Side-chain edits to a minibinder against the flagellar motor switch phosphatase FliN

An arginine stands out from a long beta strand of the target, FliN from Eubacteriales, in a site that also takes in neighbouring strands, a short helix and an acidic loop. The binder has 78 residues and pairs its backbone with the target's strands. Every structure and outcome here is computed, with each verdict resting on a predicted interface and none on an experiment.

Target sequence, possibly a single domain: MSENFDRVLDIELKVSAILGRTQIALKDIFELSKGSLIELDTFEDQEVEITVNGRMIGYGQVVIVDDSFGVRITRILGEEELAKTLA

Starting binder: PRRIRVAVDNLTEEAFLRLPQGFIIYRDEDGDLVIRRDGDEDEDEEVEPDQPLDSLITVELVAPLDEEGNFPPPVTVN

Computed backbone of the complex, before any changes:
């Protein structure tokens, strides 16, 4: 049994997306309150990065239906690409 | 097209802001703002980033995907 198979069995896979980024003053973070909105640099029709356990594995397209957001995964990086992104 | 906006009330341990140096920000079930270093599971110690209060920092919104590829309700447009 390969070591990679053992590690997959021991690790919970958490699939996430990085929806966007923004700059904010540190003091404003401590002033965040109910009803505060943070506007990100990502447009609703833009691709976002997909991560597994915090490691970027690919890209997805944000899709919007009424009030819901979703992501359609459009690209998964190959093994060599993943090695470069993890450096 | 519109930019994505996130209501702070909806941040959670799963849908959180990520800061430089591995810190994350979310709201706990009591509604309190929590800042901790990502990767220190269930760490009760609160640690603030070592920067001046008027510094601009880059934050990232990280949100989980469900089985269908949708974001849970904490993430909305508007």
């Amino acid at each position: 049994m390969s070591e990679n198979f053992d590690r997959v069995l021991d690790i919970e896979l958490k699939v996430s997306a990085i929806l966007g980024r923004t700059q904010i003053a540190l003091k404003d973070i401590f002033e965040l309150s109910k009803g505060s909105l943070i506007e990100l640099d990502t447009f609703e029709d833009q691709e976002v990065e997909i991560t597994v356990n915090g490691r970027m594995i690919g890209y997805g397209q944000v899709v919007i239906v009424d009030d819901s957001f979703g992501v359609r995964i459009t690209r998964i990086l190959g093994e060599e690409e993943l090695a470069k992104t993890l450096a | 097209p519109r930019r994505i906006r996130v209501a702070v009330d909806n941040l959670t341990e799963e849908a959180f802001l990520r800061l430089p140096q591995g810190f994350i920000i979310y709201r706990d079930e009591d509604g309190d703002l929590v800042i901790r270093r990502d990767g220190d599971e269930d760490e009760d110690e609160e640690v603030e980033p070592d920067q001046p209060l008027d510094s601009l920092i880059t934050v990232e919104l990280v949100a989980p995907l469900d089985e269908e590829g949708n974001f849970p309700p904490p993430v909305t447009v508007n």

Each candidate is made by editing the incumbent, the best binder so far, and is compared with it. Edits carry forward only where stated.

The first candidate carries P1D, replacing a loop proline that rests against target F43 and D45. With this edit, the binder is predicted to bind much like the incumbent. The aspartate keeps the F43 contact but loses D45, possibly through repulsion between like charges.

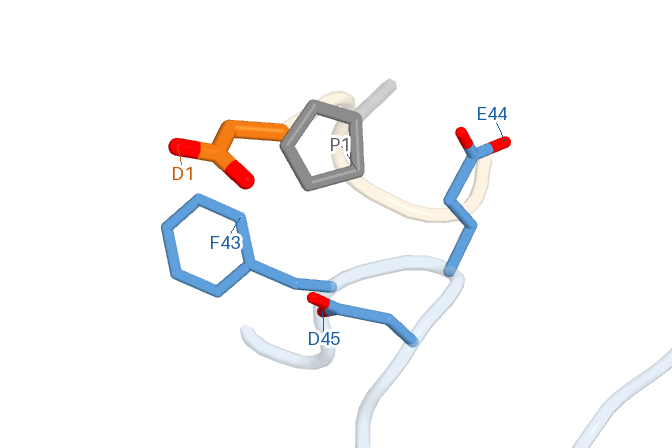
P1D beside target F43, E44 and D45, with the old side chain gray, the new one orange and target residues blue. In every panel, a dashed line is a polar contact in that particular model; a bond that most other predictions lack is treated as absent in the text.

P1K and V77I change the same proline and a loop valine lying against target F69. The variant is expected to keep the incumbent's affinity. The lysine forms a salt bridge with target D45 and the isoleucine stays on F69. A charge pair at the chain's end may be too exposed to add much.

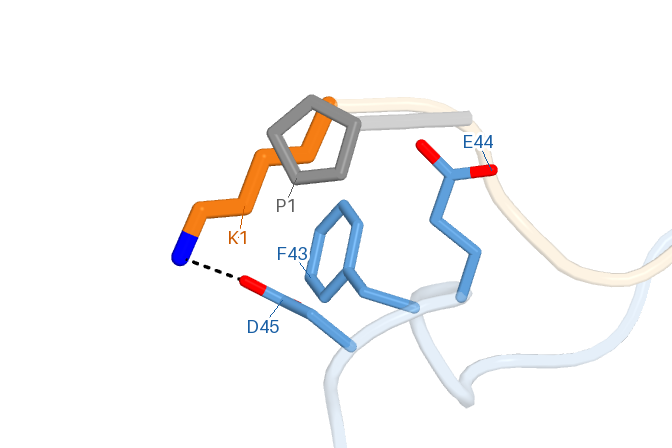
P1K beside target F43, E44 and D45.

R5Q alters a first-strand residue touching target E39, and L53P a loop residue that contacts target L26 and shares backbone hydrogen bonds with L26 and K27. Their computed effect is to leave binding as it is. Glutamine still meets E39 and proline retains the backbone bonds, suggesting that neither original side chain is essential.

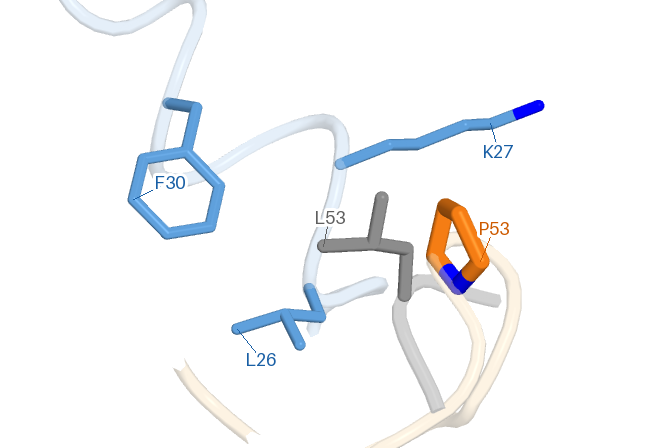
L53P near target L26, K27 and F30.

P49F replaces a loop proline that grazes target L26, while A63V enlarges a fifth-strand alanine that pairs with target A17 and touches L19. In the model, these edits boost binding, and both carry forward. The phenylalanine lies against target L26 and F30, and the valine adds packing against A17. Burying more nonpolar surface probably helps, though neither edit can be credited alone.

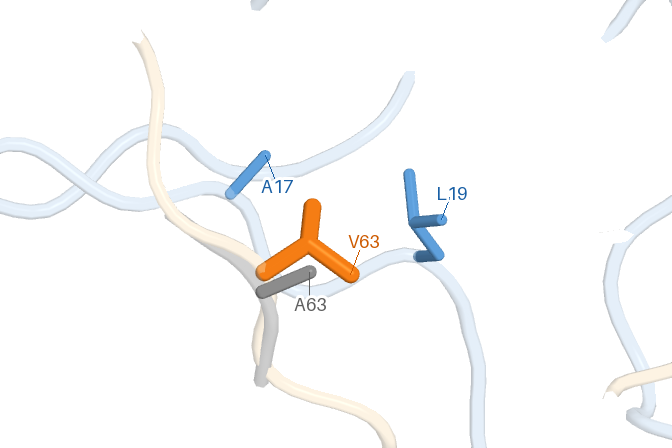
A63V with target A17 and L19.

R27K and I35L affect a third-strand arginine just reaching target K34 and a fourth-strand isoleucine against target F30. Against the incumbent, this candidate ties on predicted affinity. The lysine has no lasting target contact, while the leucine preserves the nonpolar contact with F30, so little seems to be given up.

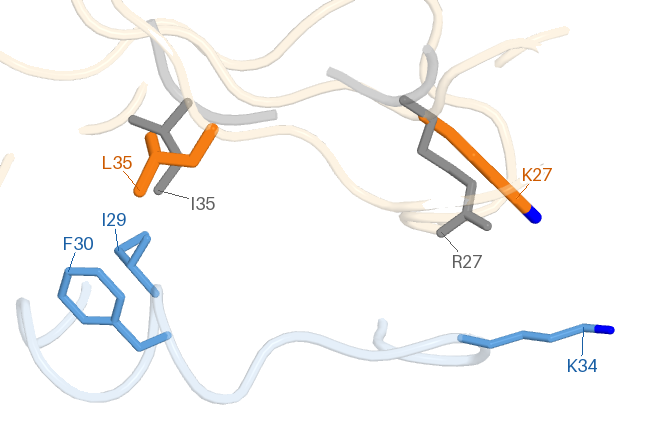
I35L and R27K with target I29, F30 and K34.

V6I lengthens a first-strand valine whose backbone pairs with target I38. With isoleucine swapped in, modelled binding ends up level with the incumbent's. The pairing persists and the side chain now reaches I38, apparently too small an addition to matter.

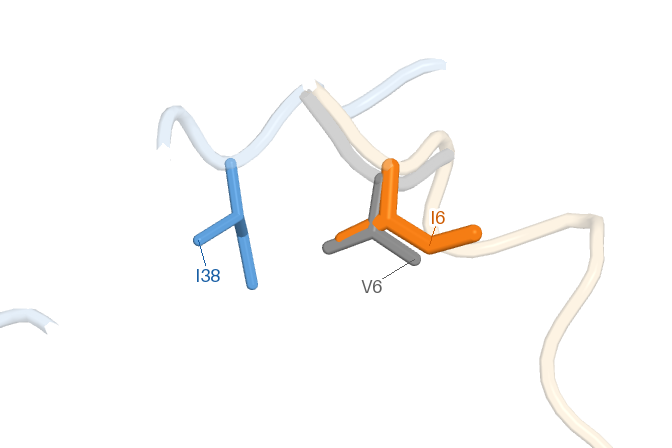
V6I next to target I38.

P1S replaces the terminal proline, which now leans on target F43, and F16Q a second-strand phenylalanine with no stable target contact. The variant is predicted to gain affinity, and both edits are kept. The serine hydrogen-bonds to target D45, while the glutamine stays off the interface. Binder V6, L17 and V47 also gain contacts with target L40, I38 and F30, respectively. The benefit may be indirect, and could come from either edit.

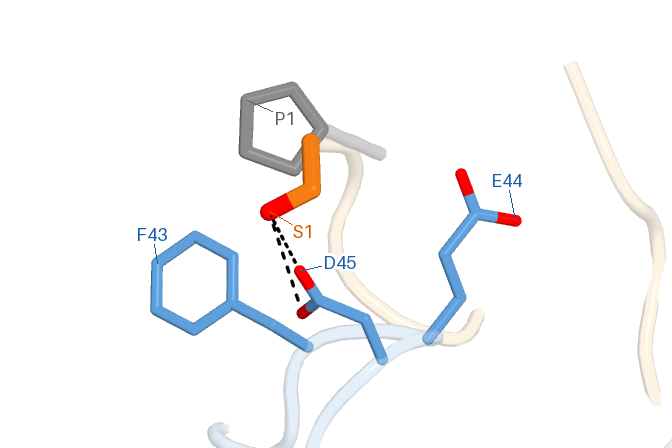
P1S beside target F43, E44 and D45.

E60Y changes a fifth-strand glutamate that touches target I18 and forms a salt bridge with R21, the site's prominent arginine. G69N changes a loop glycine paired with the backbone of target V71. Together they leave predicted binding unchanged. Tyrosine lies against I18 and R21 without the salt bridge, and asparagine loses the backbone bond, so neither interaction appears decisive.

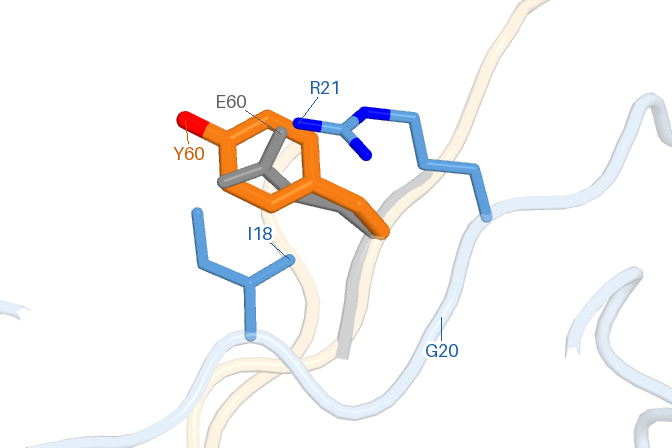
E60Y with target I18, G20 and R21.

I25L alters a third-strand isoleucine seated against I29 of the target helix. The edit essentially leaves computed binding as it was. Leucine only brushes target I29 and L32, while binder V8 gains contact with L32, which may compensate for the looser fit.

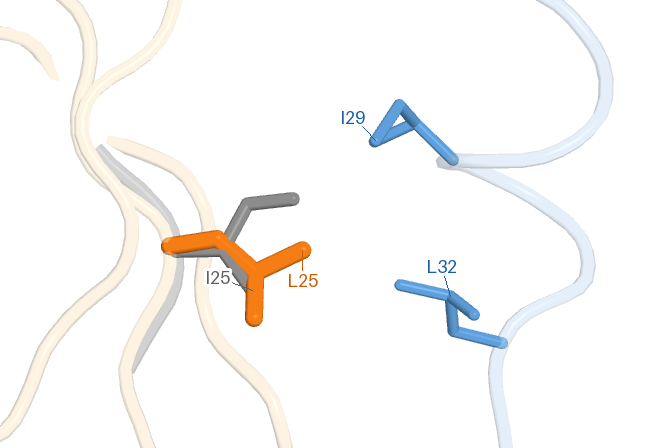
I25L near target I29 and L32.

T58L replaces a fifth-strand threonine resting on target R21. The candidate matches the incumbent in predicted affinity. Leucine makes only glancing contact with target R21, T22 and Q23, so its extra nonpolar surface probably goes unused.

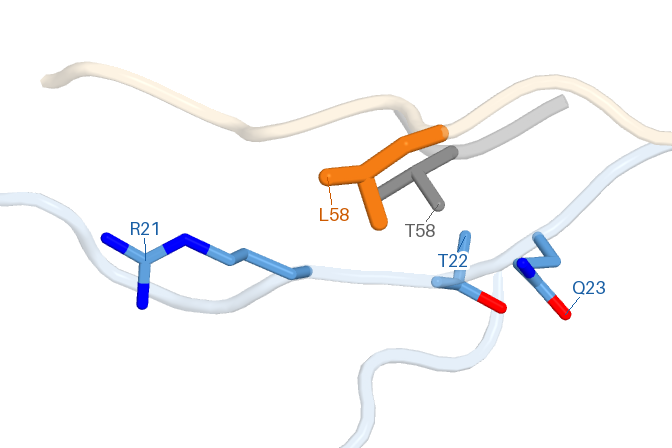
T58L with target R21, T22 and Q23.

V8I and L53P edit two loops, where the valine contacts target S36 and I38 and the leucine contacts target L26, K27 and F30. With both in place, the binder is expected to bind as the incumbent does. Isoleucine extends to target L32, while proline gives up side-chain packing but bonds to the backbone of L26 and K27. The gains and losses may balance.

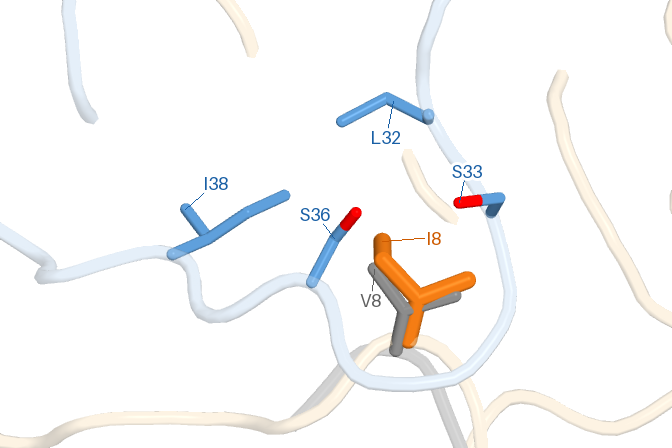
V8I among target L32, S33, S36 and I38.

L61Y and P64T both lie in the fifth strand. The leucine pairs with target L19 and G20 and nestles against L19 and L40, and the proline skims target V15 and S16. The variant is predicted to retain the incumbent's affinity. Tyrosine reproduces the leucine's contacts, suggesting room for a ring, and threonine touches target K14 and hydrogen-bonds to S16, with no net benefit.

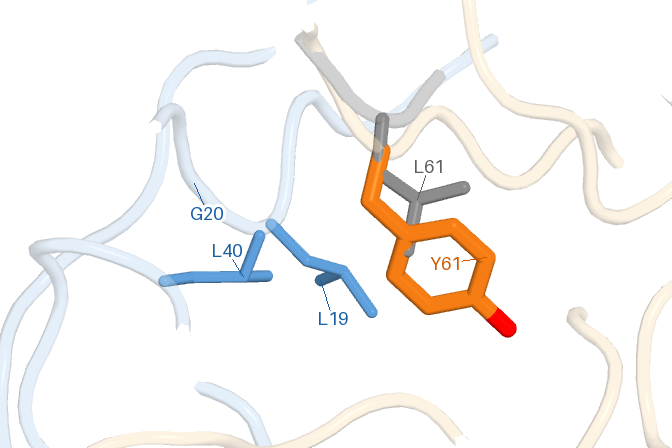
L61Y with target L19, G20 and L40.

S1Q replaces the serine hydrogen-bonded to target D45, and P73F a loop proline that grazes target D67. Their modelled effect is to leave binding where it stands. Glutamine keeps the hydrogen bond and adds packing against target F43 and D45, while phenylalanine lightly meets target F69. Lost contacts between binder V6 and target L40, and between binder V75 and target L19, may offset these additions.

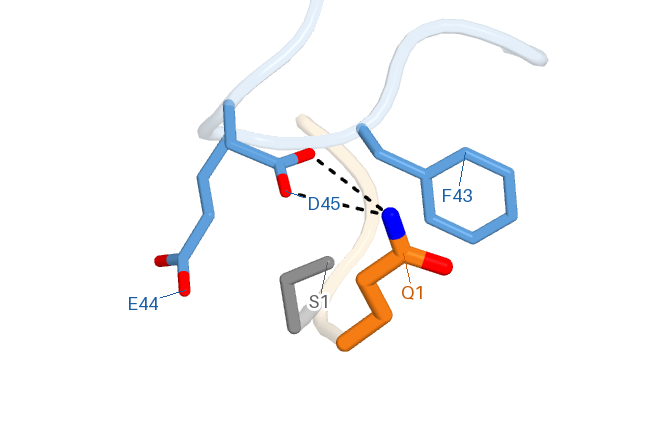
S1Q beside target F43, E44 and D45.

P73F next appears alone, again replacing the proline at the fringe of target D67. It boosts predicted binding and carries forward, which suggests that S1Q cancels its benefit in the preceding candidate. The ring still only brushes target F69, so its own contacts do not explain the gain. A shift in fit may contribute, since binder I4, I57 and N78 gain contacts with target V62, I24 and E39, respectively, although some packing on target F30 and L40 is lost.

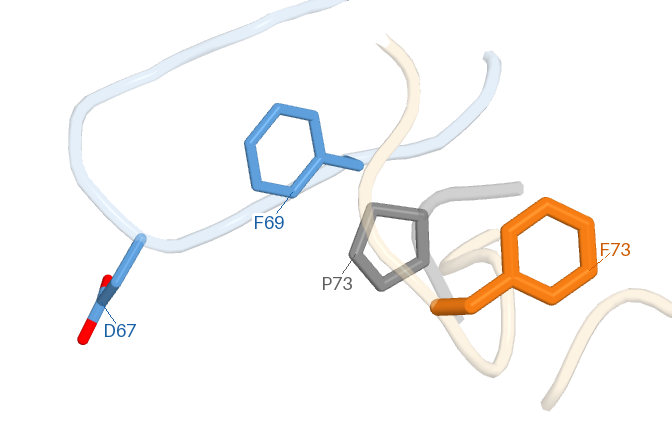
P73F near target D67 and F69.

E60M replaces the glutamate that touches target I18 and pairs its charge with R21. Against the incumbent, the variant draws level on computed affinity. Methionine keeps contact with both residues but cannot form the salt bridge. As with tyrosine, a side chain that lies along the arginine seems to suffice.

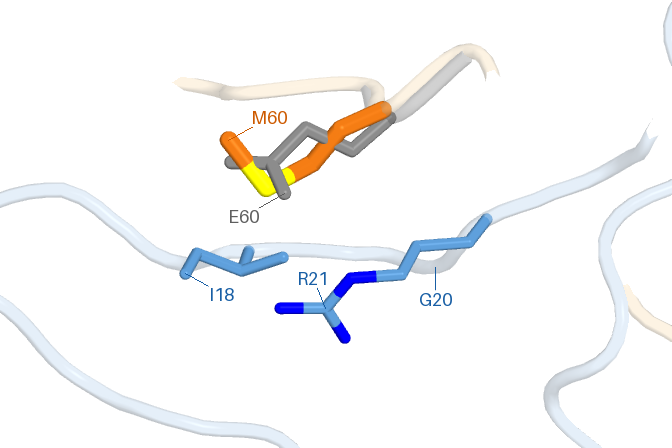
E60M with target I18, G20 and R21.

V62M lengthens a fifth-strand binder valine in marginal contact with target S16 and A17. With methionine there, the binder ends up with about the same predicted strength. The side chain settles against target S16 and I18, but the cost of ordering a flexible chain may absorb any gain.

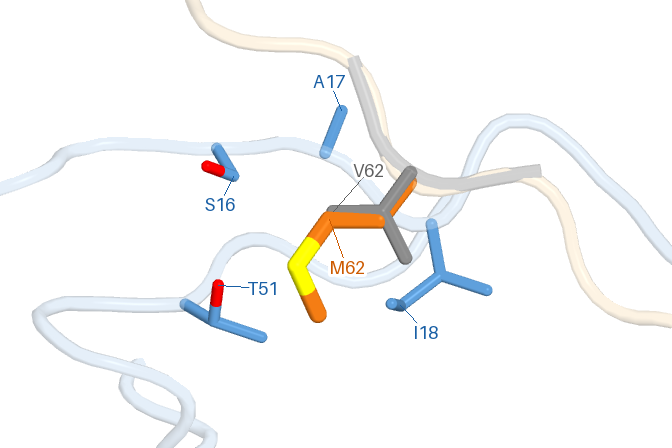
V62M with target S16, A17, I18 and T51.

I25Q puts an amide in place of the isoleucine against target I29. The variant is predicted to lose affinity. Glutamine holds no persistent target contact, and binder L19, L33 and F49 lose their contacts with target I29, L32 and L26, respectively. Because leucine is tolerated even with light contact, the likely problem is polarity within the nonpolar cluster facing the helix.

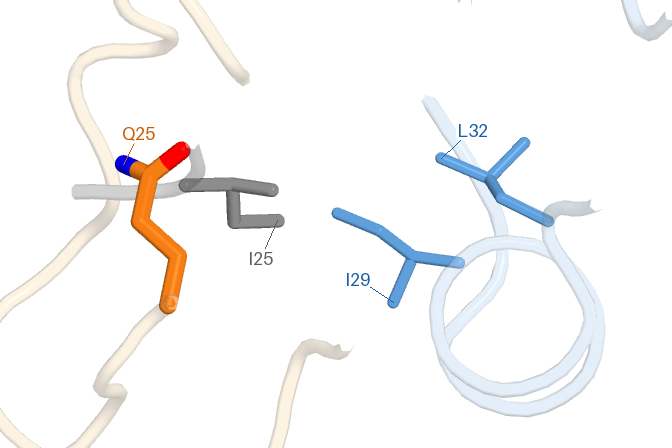
I25Q near target I29 and L32.

I4N changes a first-strand isoleucine that sits among target L19, T42, F43, E44 and V62 and pairs with the backbone of L40 and T42. Its computed effect is to weaken binding. Asparagine keeps the pairing, touches L40 and adds hydrogen bonds to T42 and the F43 backbone, but loses the isoleucine's packing. The polar bonds apparently cannot replace a hydrophobic side chain in this pocket.

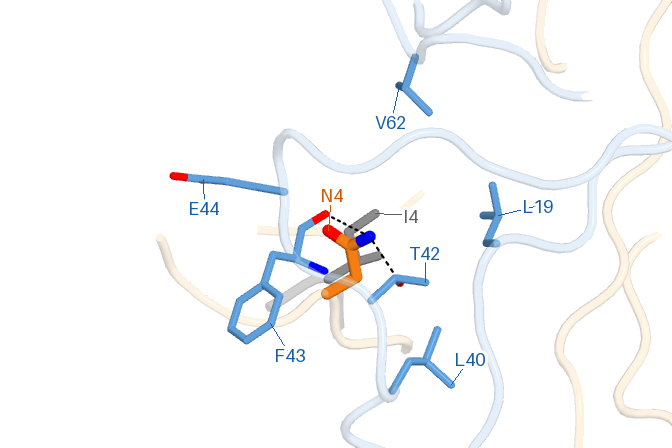
I4N among target L19, L40, T42, F43, E44 and V62.

V6F and V77S replace the valine paired with target I38 and the loop valine now resting on target E44. In the model, these edits reduce binding. Phenylalanine keeps the backbone pairing without gaining packing, serine loses touch with the target, and neighbouring binder N78 loses its hydrogen bond to target E39. Isoleucine is tolerated at both positions, so the cause could be a ring too bulky for position 6, a small polar residue at 77, or both.

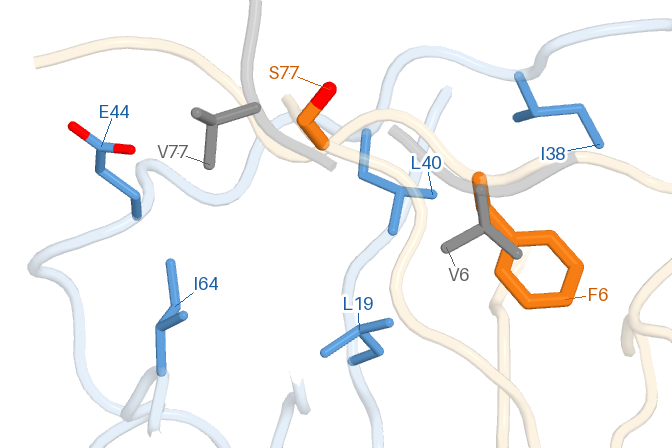
V6F and V77S with target L19, I38, L40, E44 and I64.

The best design overall carries P1S, F16Q, P49F, A63V and P73F, and is predicted to bind far better than the starting binder.

Final binder: SRRIRVAVDNLTEEAQLRLPQGFIIYRDEDGDLVIRRDGDEDEDEEVEFDQPLDSLITVELVVPLDEEGNFPFPVTVN

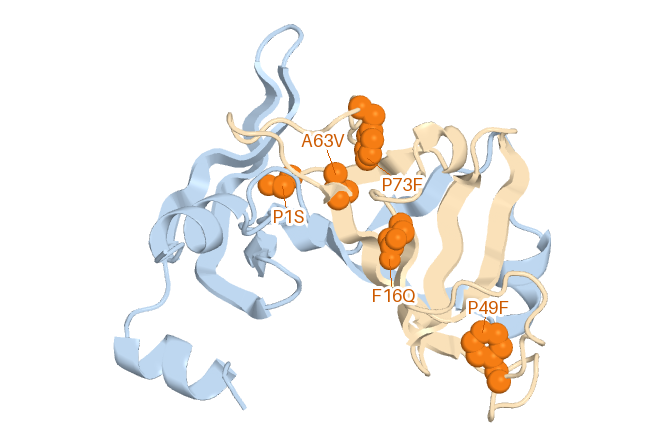
The final complex, with the target pale blue, the binder pale orange and side chains that differ from the start as orange spheres.

The predictions favor a binder that pairs its first and fifth strands with the target's backbone and surrounds that pairing with nonpolar side chains. The clearest preferences are for isoleucine at binder position 4, reaching target L19 and V62, and an aliphatic residue at 25, facing target I29. Phenylalanine at 73 is favored on its own. Phenylalanine at 49 with valine at 63, and serine at 1 with glutamine at 16, are supported only as pairs. Binder position 60 accepts charged, aromatic or aliphatic side chains, and salt bridges to target R21 or D45 appear to count for little. The predictions argue against amide side chains at binder positions 4 and 25, even where they add hydrogen bonds, and against combining a bulky ring at 6 with serine at 77.